# Shaping a nanobody against SlyD

A tyrosine in a loop of the target sat where the first and third binding loops of a nanobody, CDR1 and CDR3, came together. That target was SlyD, an FKBP-type peptidyl-prolyl cis-trans isomerase from Prevotellaceae. Every structure and outcome here was computed, and none was measured.

The target sequence: MDKNTHKLIVVSYELYSVENGEEIFVEKTDEQKPLQFYTGCDMALPAFEKAVKELNTDSEFDFNLSPEEAYGEFNPESVLDLDKTIFSHQGVFDEANVFVDAMLPLQNEKGDRFIGRVLEISDDKVKIDLNHPMAGKTLHFKGRIMENREATEEEVNDFLESMRSHHCGGGCHGGCGGGDSQGNCGCGNNDEGCGCGSGCHS

The starting nanobody: EVQLVESGGGVVQPGGSLRLSCVASRIILGLNSMAWYRQTPGNQRDWLATITFRDIIEYADSVKGRFTVSRDNAKNTVYLQMNSLRPEDTALYYCRDEWWQYWGQGTLVTVSS

A model of the two together, with the target as the first chain:
């Protein structure tokens, strides 16, 4: 367990992308469910965490993140021209679901699934953009720190343990129930080595 | 780089329930579409469910009615509630970011009597 100091950050924000000199609304936090995260736990975008982690409770913020700090650069190679027949049933194009700006679930021959945005529809092709919607965009965050406090060791430990999928709910406890006495299950030894490690590879 | 960590797997009896969690790192989950998959030894990963950034949800027929996907954007976490579990649901379960094409490490679910 890492004993480094961590903060609980609770923020509300509005997010805009900056495109061709214009700001376009992207999203805002739900007032009843603000974004929250622990610093130093690799939860939020790193540049976002850096921008807010030293701001006091009730402070307002207003900053930009470059594409490099956010979702990366736009990749032209992730724009595909797909045959229109892929979106047709018995030769009839699926106009109801395939239109400019539609967000489509797609699947390749190997079964990999993707999300694409329809950019353009021509006589025989559908141009699909597989980039993240924010790729290549500067992100403008405006918001307020609702809470910035030192996180308790328990809070951080509970979070870190939830990330490790090894906790079997005290697998020793089942053995303790069958064995009796407080010293006979590994729980009494203050070790959790009864195979309650990871059943998965996280 | 996006990192995904699944948890909540374990051993459960047939008819039981488990809730899996997937914590996403280095993203704003509200801007992403996330999916759950599972894999048995010697087979390809099977898609189970997707929840898009606008909360549009799709399920594979094999799990519809038994599994429920949800998310908590405030905690960057996606959930898979699995009910009425059967031995054939025994598998390694993965979450996946549909935009960045990253996979988690998986969490094991074993359904046995």
């Amino acid at each position: 367990m890492d004993k480094n100091t961590h903060k609980l950050i609770v923020v509300s924000y509005e997010l805009y992308s900056v495109e061709n000199g214009e700001e376009i609304f992207v999203e805002k936090t739900d007032e009843q469910k603000p974004l929250q995260f622990y610093t130093g736990c690799d939860m939020a975008l790193p540049a976002f965490e850096k921008a807010v982690k030293e701001l006091n409770t009730d402070s307002e913020f207003d900053f930009n993140l470059s594409p490099e700090e956010a979702y990366g650069e736009f990749n032209p190679e992730s724009v595909l021209d797909l045959d229109k027949t892929i979106f047709s049933h018995q030769g009839v194009f699926d106009e109801a679901n395939v239109f400019v700006d539609a967000m489509l679930p797609l699947q390749n021959e190997k079964g990999d699934r993707f999300i694409g945005r329809v950019l353009e529809i021509s006589d025989d092709k559908v141009k699909i953009d597989l980039n993240h919607p924010m790729a290549g965009k500067t992100l403008h965050f405006k918001g307020r720190i609702m809470e910035n406090r030192e996180a308790t060791e328990e809070e951080v430990n509970d979070f870190l343990e939830s990330m490790r999928s090894h906790h079997c709910g005290g697998g020793c406890h089942g053995g303790c129930g069958g064995g009796d006495s407080q010293g006979n299950c590994g729980c009494g030894n203050n070790d959790e080595g009864c195979g309650c490690g990871s059943g998965c590879h996280s | 780089e996006v990192q995904l960590v699944e948890s909540g797997g374990g051993v459960v009896q047939p008819g039981g329930s488990l809730r899996l969690s997937c914590v996403a790192s280095r993203i704003i989950l509200g801007l992403n579409s996330m999916a759950w998959y599972r894999q048995t030894p010697g087979n390809q990963r099977d898609w189970l469910a997707t929840i898009t950034f606008r909360d549009i949800i799709e399920y594979a027929d094999s799990v519809k009615g038994r599994f429920t996907v949800s998310r908590d954007n405030a905690k960057n976490t996606v959930y898979l509630q699995m009910n009425s579990l059967r031995p054939e649901d025994t598998a390694l379960y993965y979450c996946r970011d549909e935009w960045w094409q990253y996979w988690g490490q998986g969490t094991l679910v074993t359904v046995s009597s």

Numbered sequentially along each chain, rather than by an antibody scheme, that tyrosine was the target's Tyr71.

## CDR3 beside the target's Arg113

The first variant changed the nanobody's glutamate 98 to leucine and tryptophan 100 to phenylalanine. Predicted affinity rose. Leu98 kept the glutamate's contact with target Ile115 and added Arg113, perhaps suiting the arginine's hydrocarbon stem. Phe100 lay against target Tyr71 and His132, as tryptophan had. The pose shifted, and the nanobody's Arg96 gained a salt bridge to target Asp112. Both mutations were carried forward.

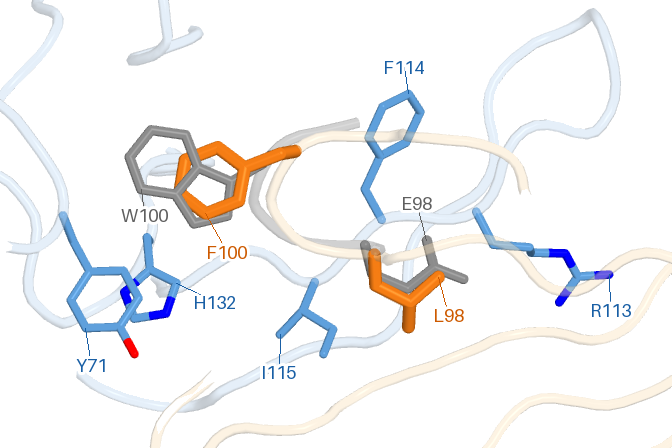
Glutamate 98 to leucine and tryptophan 100 to phenylalanine, with old side chains gray, new ones orange, and target residues including Tyr71, Arg113 and Ile115 blue. In every panel, a dashed line is a polar contact in that particular model; the description keeps to bonds found in a majority of the models.

## CDR1 and its neighbouring loops

Next came isoleucine 27 to tyrosine and leucine 29 to lysine in CDR1, with arginine 96 to lysine in CDR3. This variant was far less likely to bind, by the model, and could not be placed reliably. Leu29 had rested on target Thr29 and Leu35, so a charge there may have been unwelcome, and lysine may not have reproduced Arg96's salt bridge.

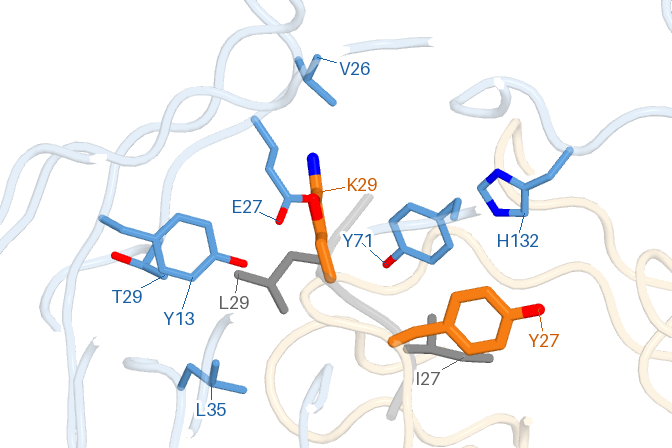
Isoleucine 27 to tyrosine and leucine 29 to lysine, near target Thr29, Leu35 and Tyr71.

Changing leucine 29 to tyrosine, with threonine 52 to valine in CDR2, gave a predicted loss. Valine met target Ile115 just as threonine had. In a shifted pose, Tyr29 only grazed target Glu27, giving up leucine's packing and its backbone hydrogen bond to that glutamate. The ring may have been too bulky.

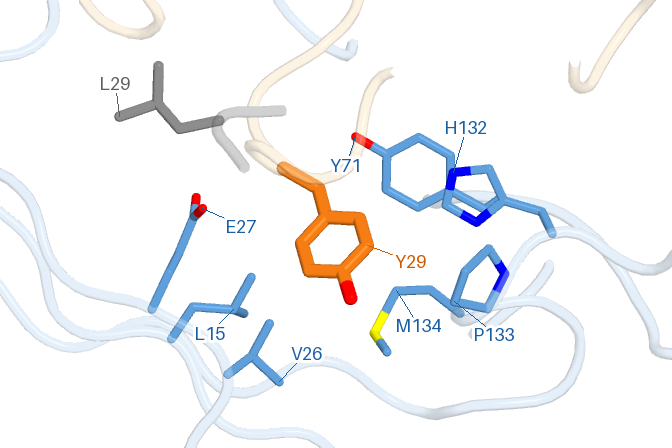
Leucine 29 to tyrosine near target Val26 and Glu27, with the old binder laid onto the new pose.

With isoleucine 28 to glutamate and serine 33 to leucine, both in CDR1, predicted affinity fell sharply, and no dependable pose emerged. Ser33 had only brushed target Ile115, but Ile28 had nestled among target Tyr13, Leu15, Leu45, Tyr71 and Phe141. Burying a carboxylate in that largely nonpolar pocket was probably costly.

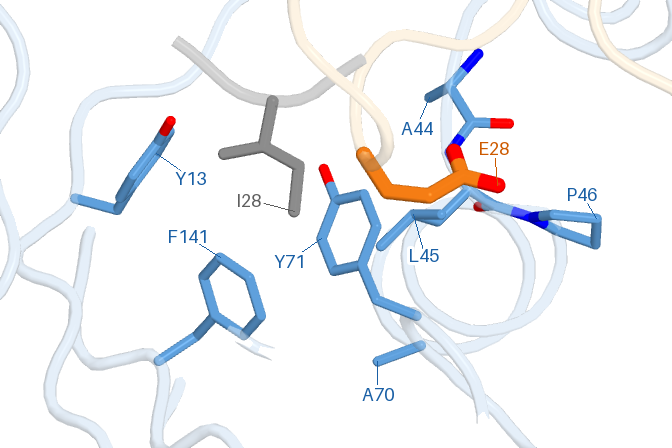
Isoleucine 28 to glutamate, laid onto the earlier pose, among target Tyr13, Leu45, Tyr71 and Phe141.

A variant taking leucine 31 to serine and threonine 52 to tyrosine was predicted to bind far more weakly. Leu31 had leaned on target His132, and Thr52 on target Ile115. Serine may have left a gap while tyrosine crowded its neighbour, but the new pose was too uncertain to tell.

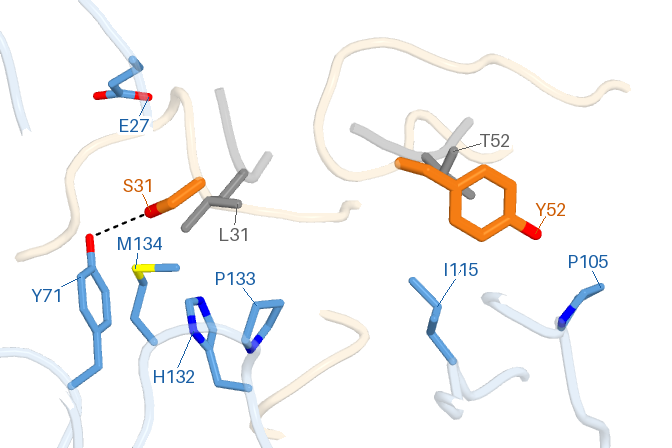
Leucine 31 to serine and threonine 52 to tyrosine, with target Tyr71, Ile115 and His132.

## The surface around the target's Met103 and Ile115

Isoleucine 27 to methionine, paired with tryptophan 99 to serine, brought a large predicted loss and left the pose unresolved. Ile27 had scarcely reached target Tyr71, whereas Trp99 in CDR3 had covered target Met103, Ile115, His132 and Pro133. Removing that broad ring seemed the likelier cause.

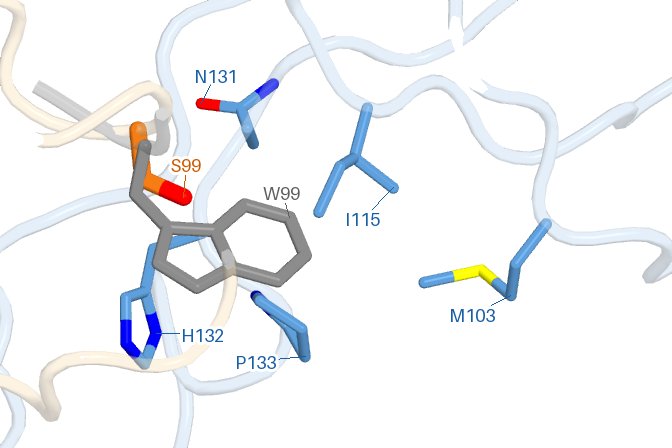
Tryptophan 99 to serine, laid onto the earlier pose, beside target Met103, Ile115, His132 and Pro133.

The next variant combined asparagine 32 to aspartate, arginine 54 to tyrosine and tryptophan 99 to phenylalanine, one in each loop. Predicted affinity rose greatly. Tyr54 settled against target Met103, which arginine had hardly touched. Phe99 let go of Met103, kept target Ile115, His132 and Pro133, and added Asn131. Position 32 made no stable contact before or after.

The rings may have shared this surface more comfortably, though the pose also moved and no mutation could be credited alone. All three joined the best design so far.

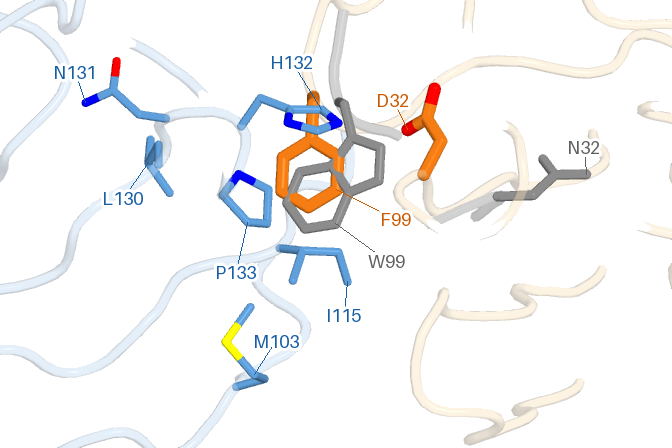
Tryptophan 99 to phenylalanine and asparagine 32 to aspartate, with target Ile115, Asn131, His132 and Pro133.

Changing glutamate 58 to aspartate in CDR2 and leucine 98 to glutamate made binding far less likely, by the model. Position 58 stayed at the fringe of target Pro105 and Arg113. In a shifted pose, Glu98 only skimmed target Arg113 and Ile115, where leucine had packed. As in the first variant, nonpolar contact seemed worth more here than a charge opposite to the arginine's.

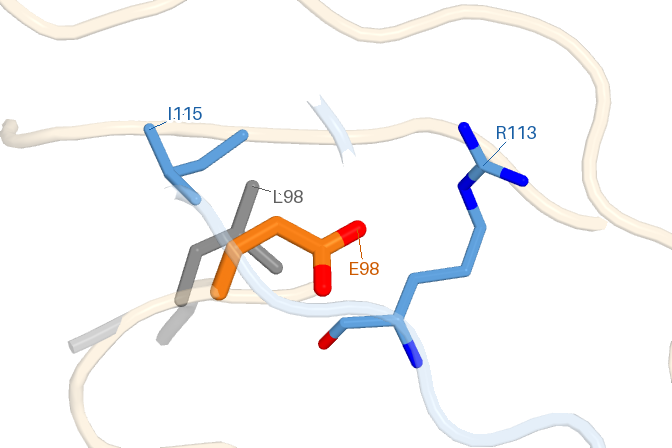
Leucine 98 to glutamate beside target Arg113 and Ile115.

Arginine 96 to asparagine and glutamine 101 to lysine, both in CDR3, sent predicted affinity steeply down. The pose moved, and the short, neutral Asn96 lost the salt bridge to target Asp112. Lys101 still touched target Phe114 but lacked glutamine's hydrogen bond to the target's Arg113 backbone. These polar links had probably helped position the loop.

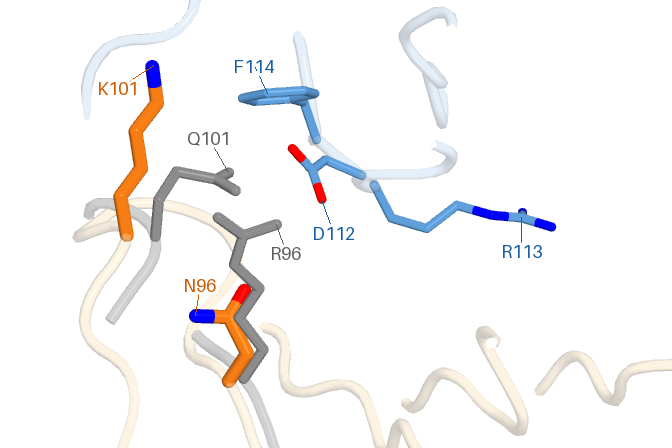
Arginine 96 to asparagine and glutamine 101 to lysine, along target Asp112, Arg113 and Phe114.

After glycine 30 to proline in CDR1 and tyrosine 54 to asparagine, the nanobody was predicted to bind much more weakly. Asn54 retained little of tyrosine's contact with target Met103. Pro30, like glycine, merely brushed target Glu27, but it may have strained the loop, since the nanobody's Ser25 lost its hydrogen bond to the target's Asp42 backbone.

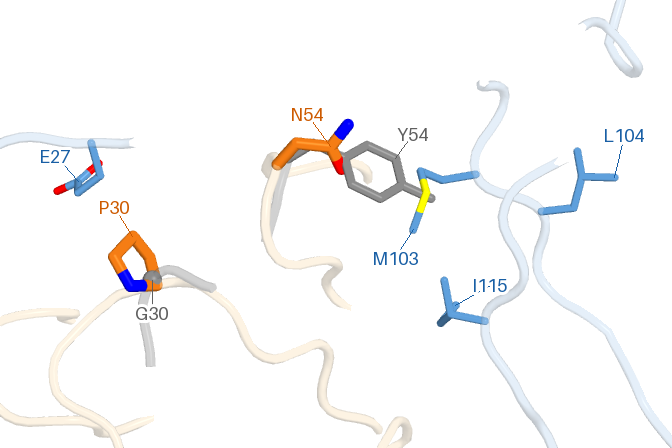
Glycine 30 to proline and tyrosine 54 to asparagine, with target Glu27 and Met103.

## The target's Tyr13 pocket and its surroundings

Isoleucine 28 to histidine, together with leucine 31 to valine, produced a predicted gain. His28 preserved the packing against target Leu45 and Phe141 and the backbone hydrogen bond to Tyr71. It also reached target Tyr13, Ala44 and Phe48, and hydrogen-bonded to Tyr13 and the Leu45 backbone. Its ring apparently filled the pocket while satisfying the polar groups within it.

Val31 traded target Val26 and Glu27 for packing against Tyr71, His132 and Met134, so either mutation could have contributed. Both were kept.

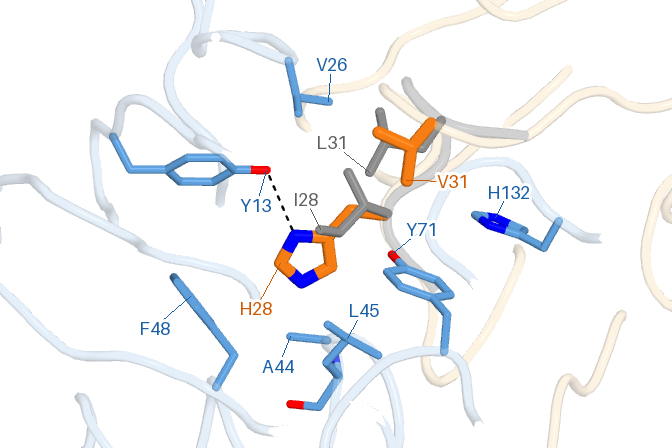
Isoleucine 28 to histidine and leucine 31 to valine, among target Tyr13, Leu45, Phe48, Tyr71 and His132.

Predicted affinity fell a long way with histidine 28 to glutamate, glycine 30 to serine and aspartate 32 to glutamate.

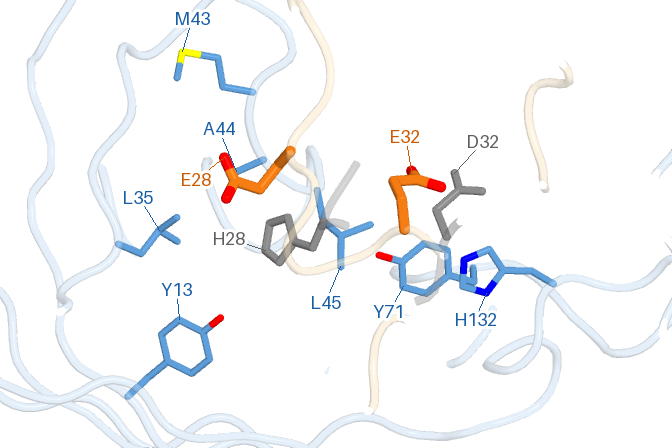
Histidine 28 to glutamate and aspartate 32 to glutamate, with target Tyr13, Leu45, Tyr71 and His132.

Glycine 30 to arginine, threonine 52 to alanine and phenylalanine 99 to threonine together gave a large predicted loss. In a rearranged pose, Arg30 made new hydrogen bonds to target Val26 and Glu27, and Ala52 still met target Ile115. Thr99, however, touched target Tyr71 and His132 and had left Ile115 and Pro133. The new bonds apparently could not offset the missing ring and the loss of the nanobody's Ser25 contacts with target Asp42.

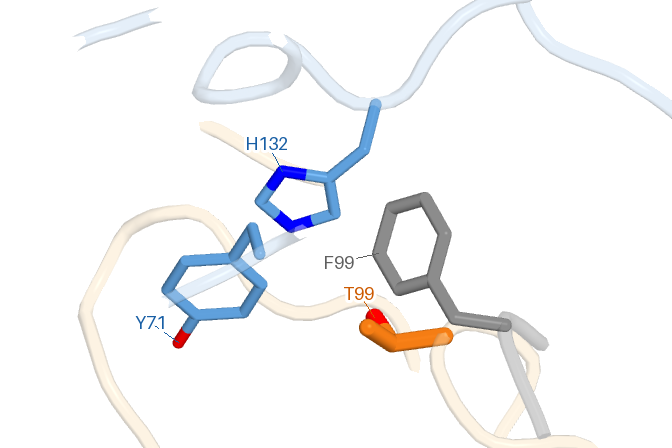
Phenylalanine 99 to threonine near target Tyr71 and His132, with the old binder laid onto the new pose.

With histidine 28 to serine and glutamine 101 to glycine, binding became much less likely, by the model. The pose shifted, and Ser28 hydrogen-bonded to target Glu27 and, through its backbone, Tyr71, but no longer filled the pocket. As with glutamate at this position, which had never yielded a reliable pose, polarity seemed a poor substitute for packing. Gly101 also gave up glutamine's hold on target Arg113 and Phe114.

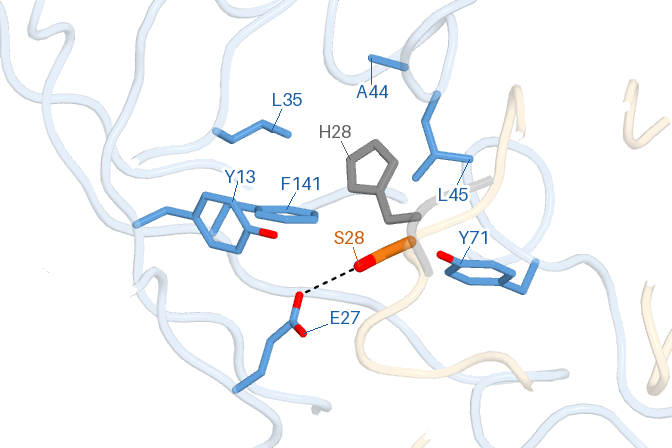
Histidine 28 to serine among target Tyr13, Glu27, Leu45, Tyr71 and Phe141.

A variant carrying isoleucine 27 to lysine, tyrosine 54 to methionine and glutamate 58 to leucine was predicted to bind far more weakly. Ile27 had rested on target Tyr71 and Tyr54 on target Met103, while Glu58 had formed a salt bridge with target Arg113. Leucine could not supply that charge, but without a trustworthy pose the cause stayed open.

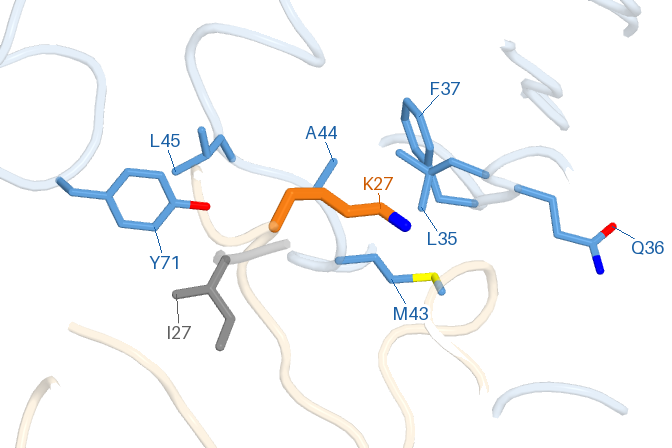
Isoleucine 27 to lysine, laid onto the earlier pose, near target Leu35, Phe37 and Tyr71.

## The whole interface

The best design overall carried His28, Val31, Asp32, Tyr54, Leu98, Phe99 and Phe100, and was predicted to bind far more tightly than the start.

Its sequence: EVQLVESGGGVVQPGGSLRLSCVASRIHLGVDSMAWYRQTPGNQRDWLATITFYDIIEYADSVKGRFTVSRDNAKNTVYLQMNSLRPEDTALYYCRDLFFQYWGQGTLVTVSS

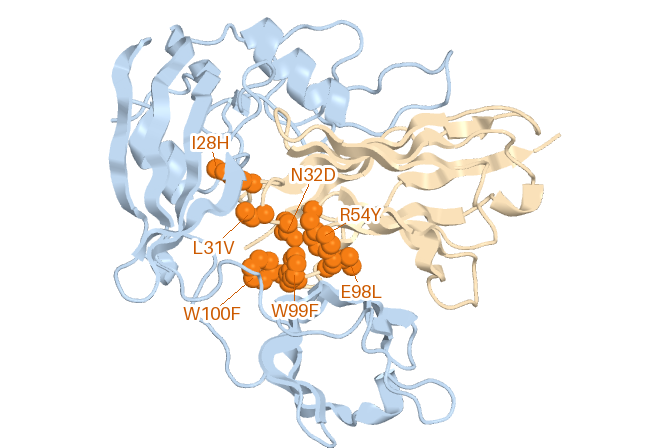
The final complex, with the target pale blue, the nanobody pale orange, and side chains that differ from the start as orange spheres.

So what did this target want? In CDR1, the predictions favored filling the Tyr13 pocket from position 28, with isoleucine or with a histidine that both packed and hydrogen-bonded, supported by nonpolar residues at 27, 29 and 31. They favored aromatic rings at 54, 99 and 100, facing target Met103, Pro133 and Tyr71 respectively, and leucine at 98 against target Arg113 and Ile115. Around that packing, the nanobody's Arg96, Glu58 and Gln101 supplied polar links to target Asp112 and Arg113.

Because mutations always came in groups, each preference remained an inference. The predictions argued against glutamate at 28 or 98, small polar side chains at 28, 31, 54 or 99, and giving up the polar links beside the packed surface.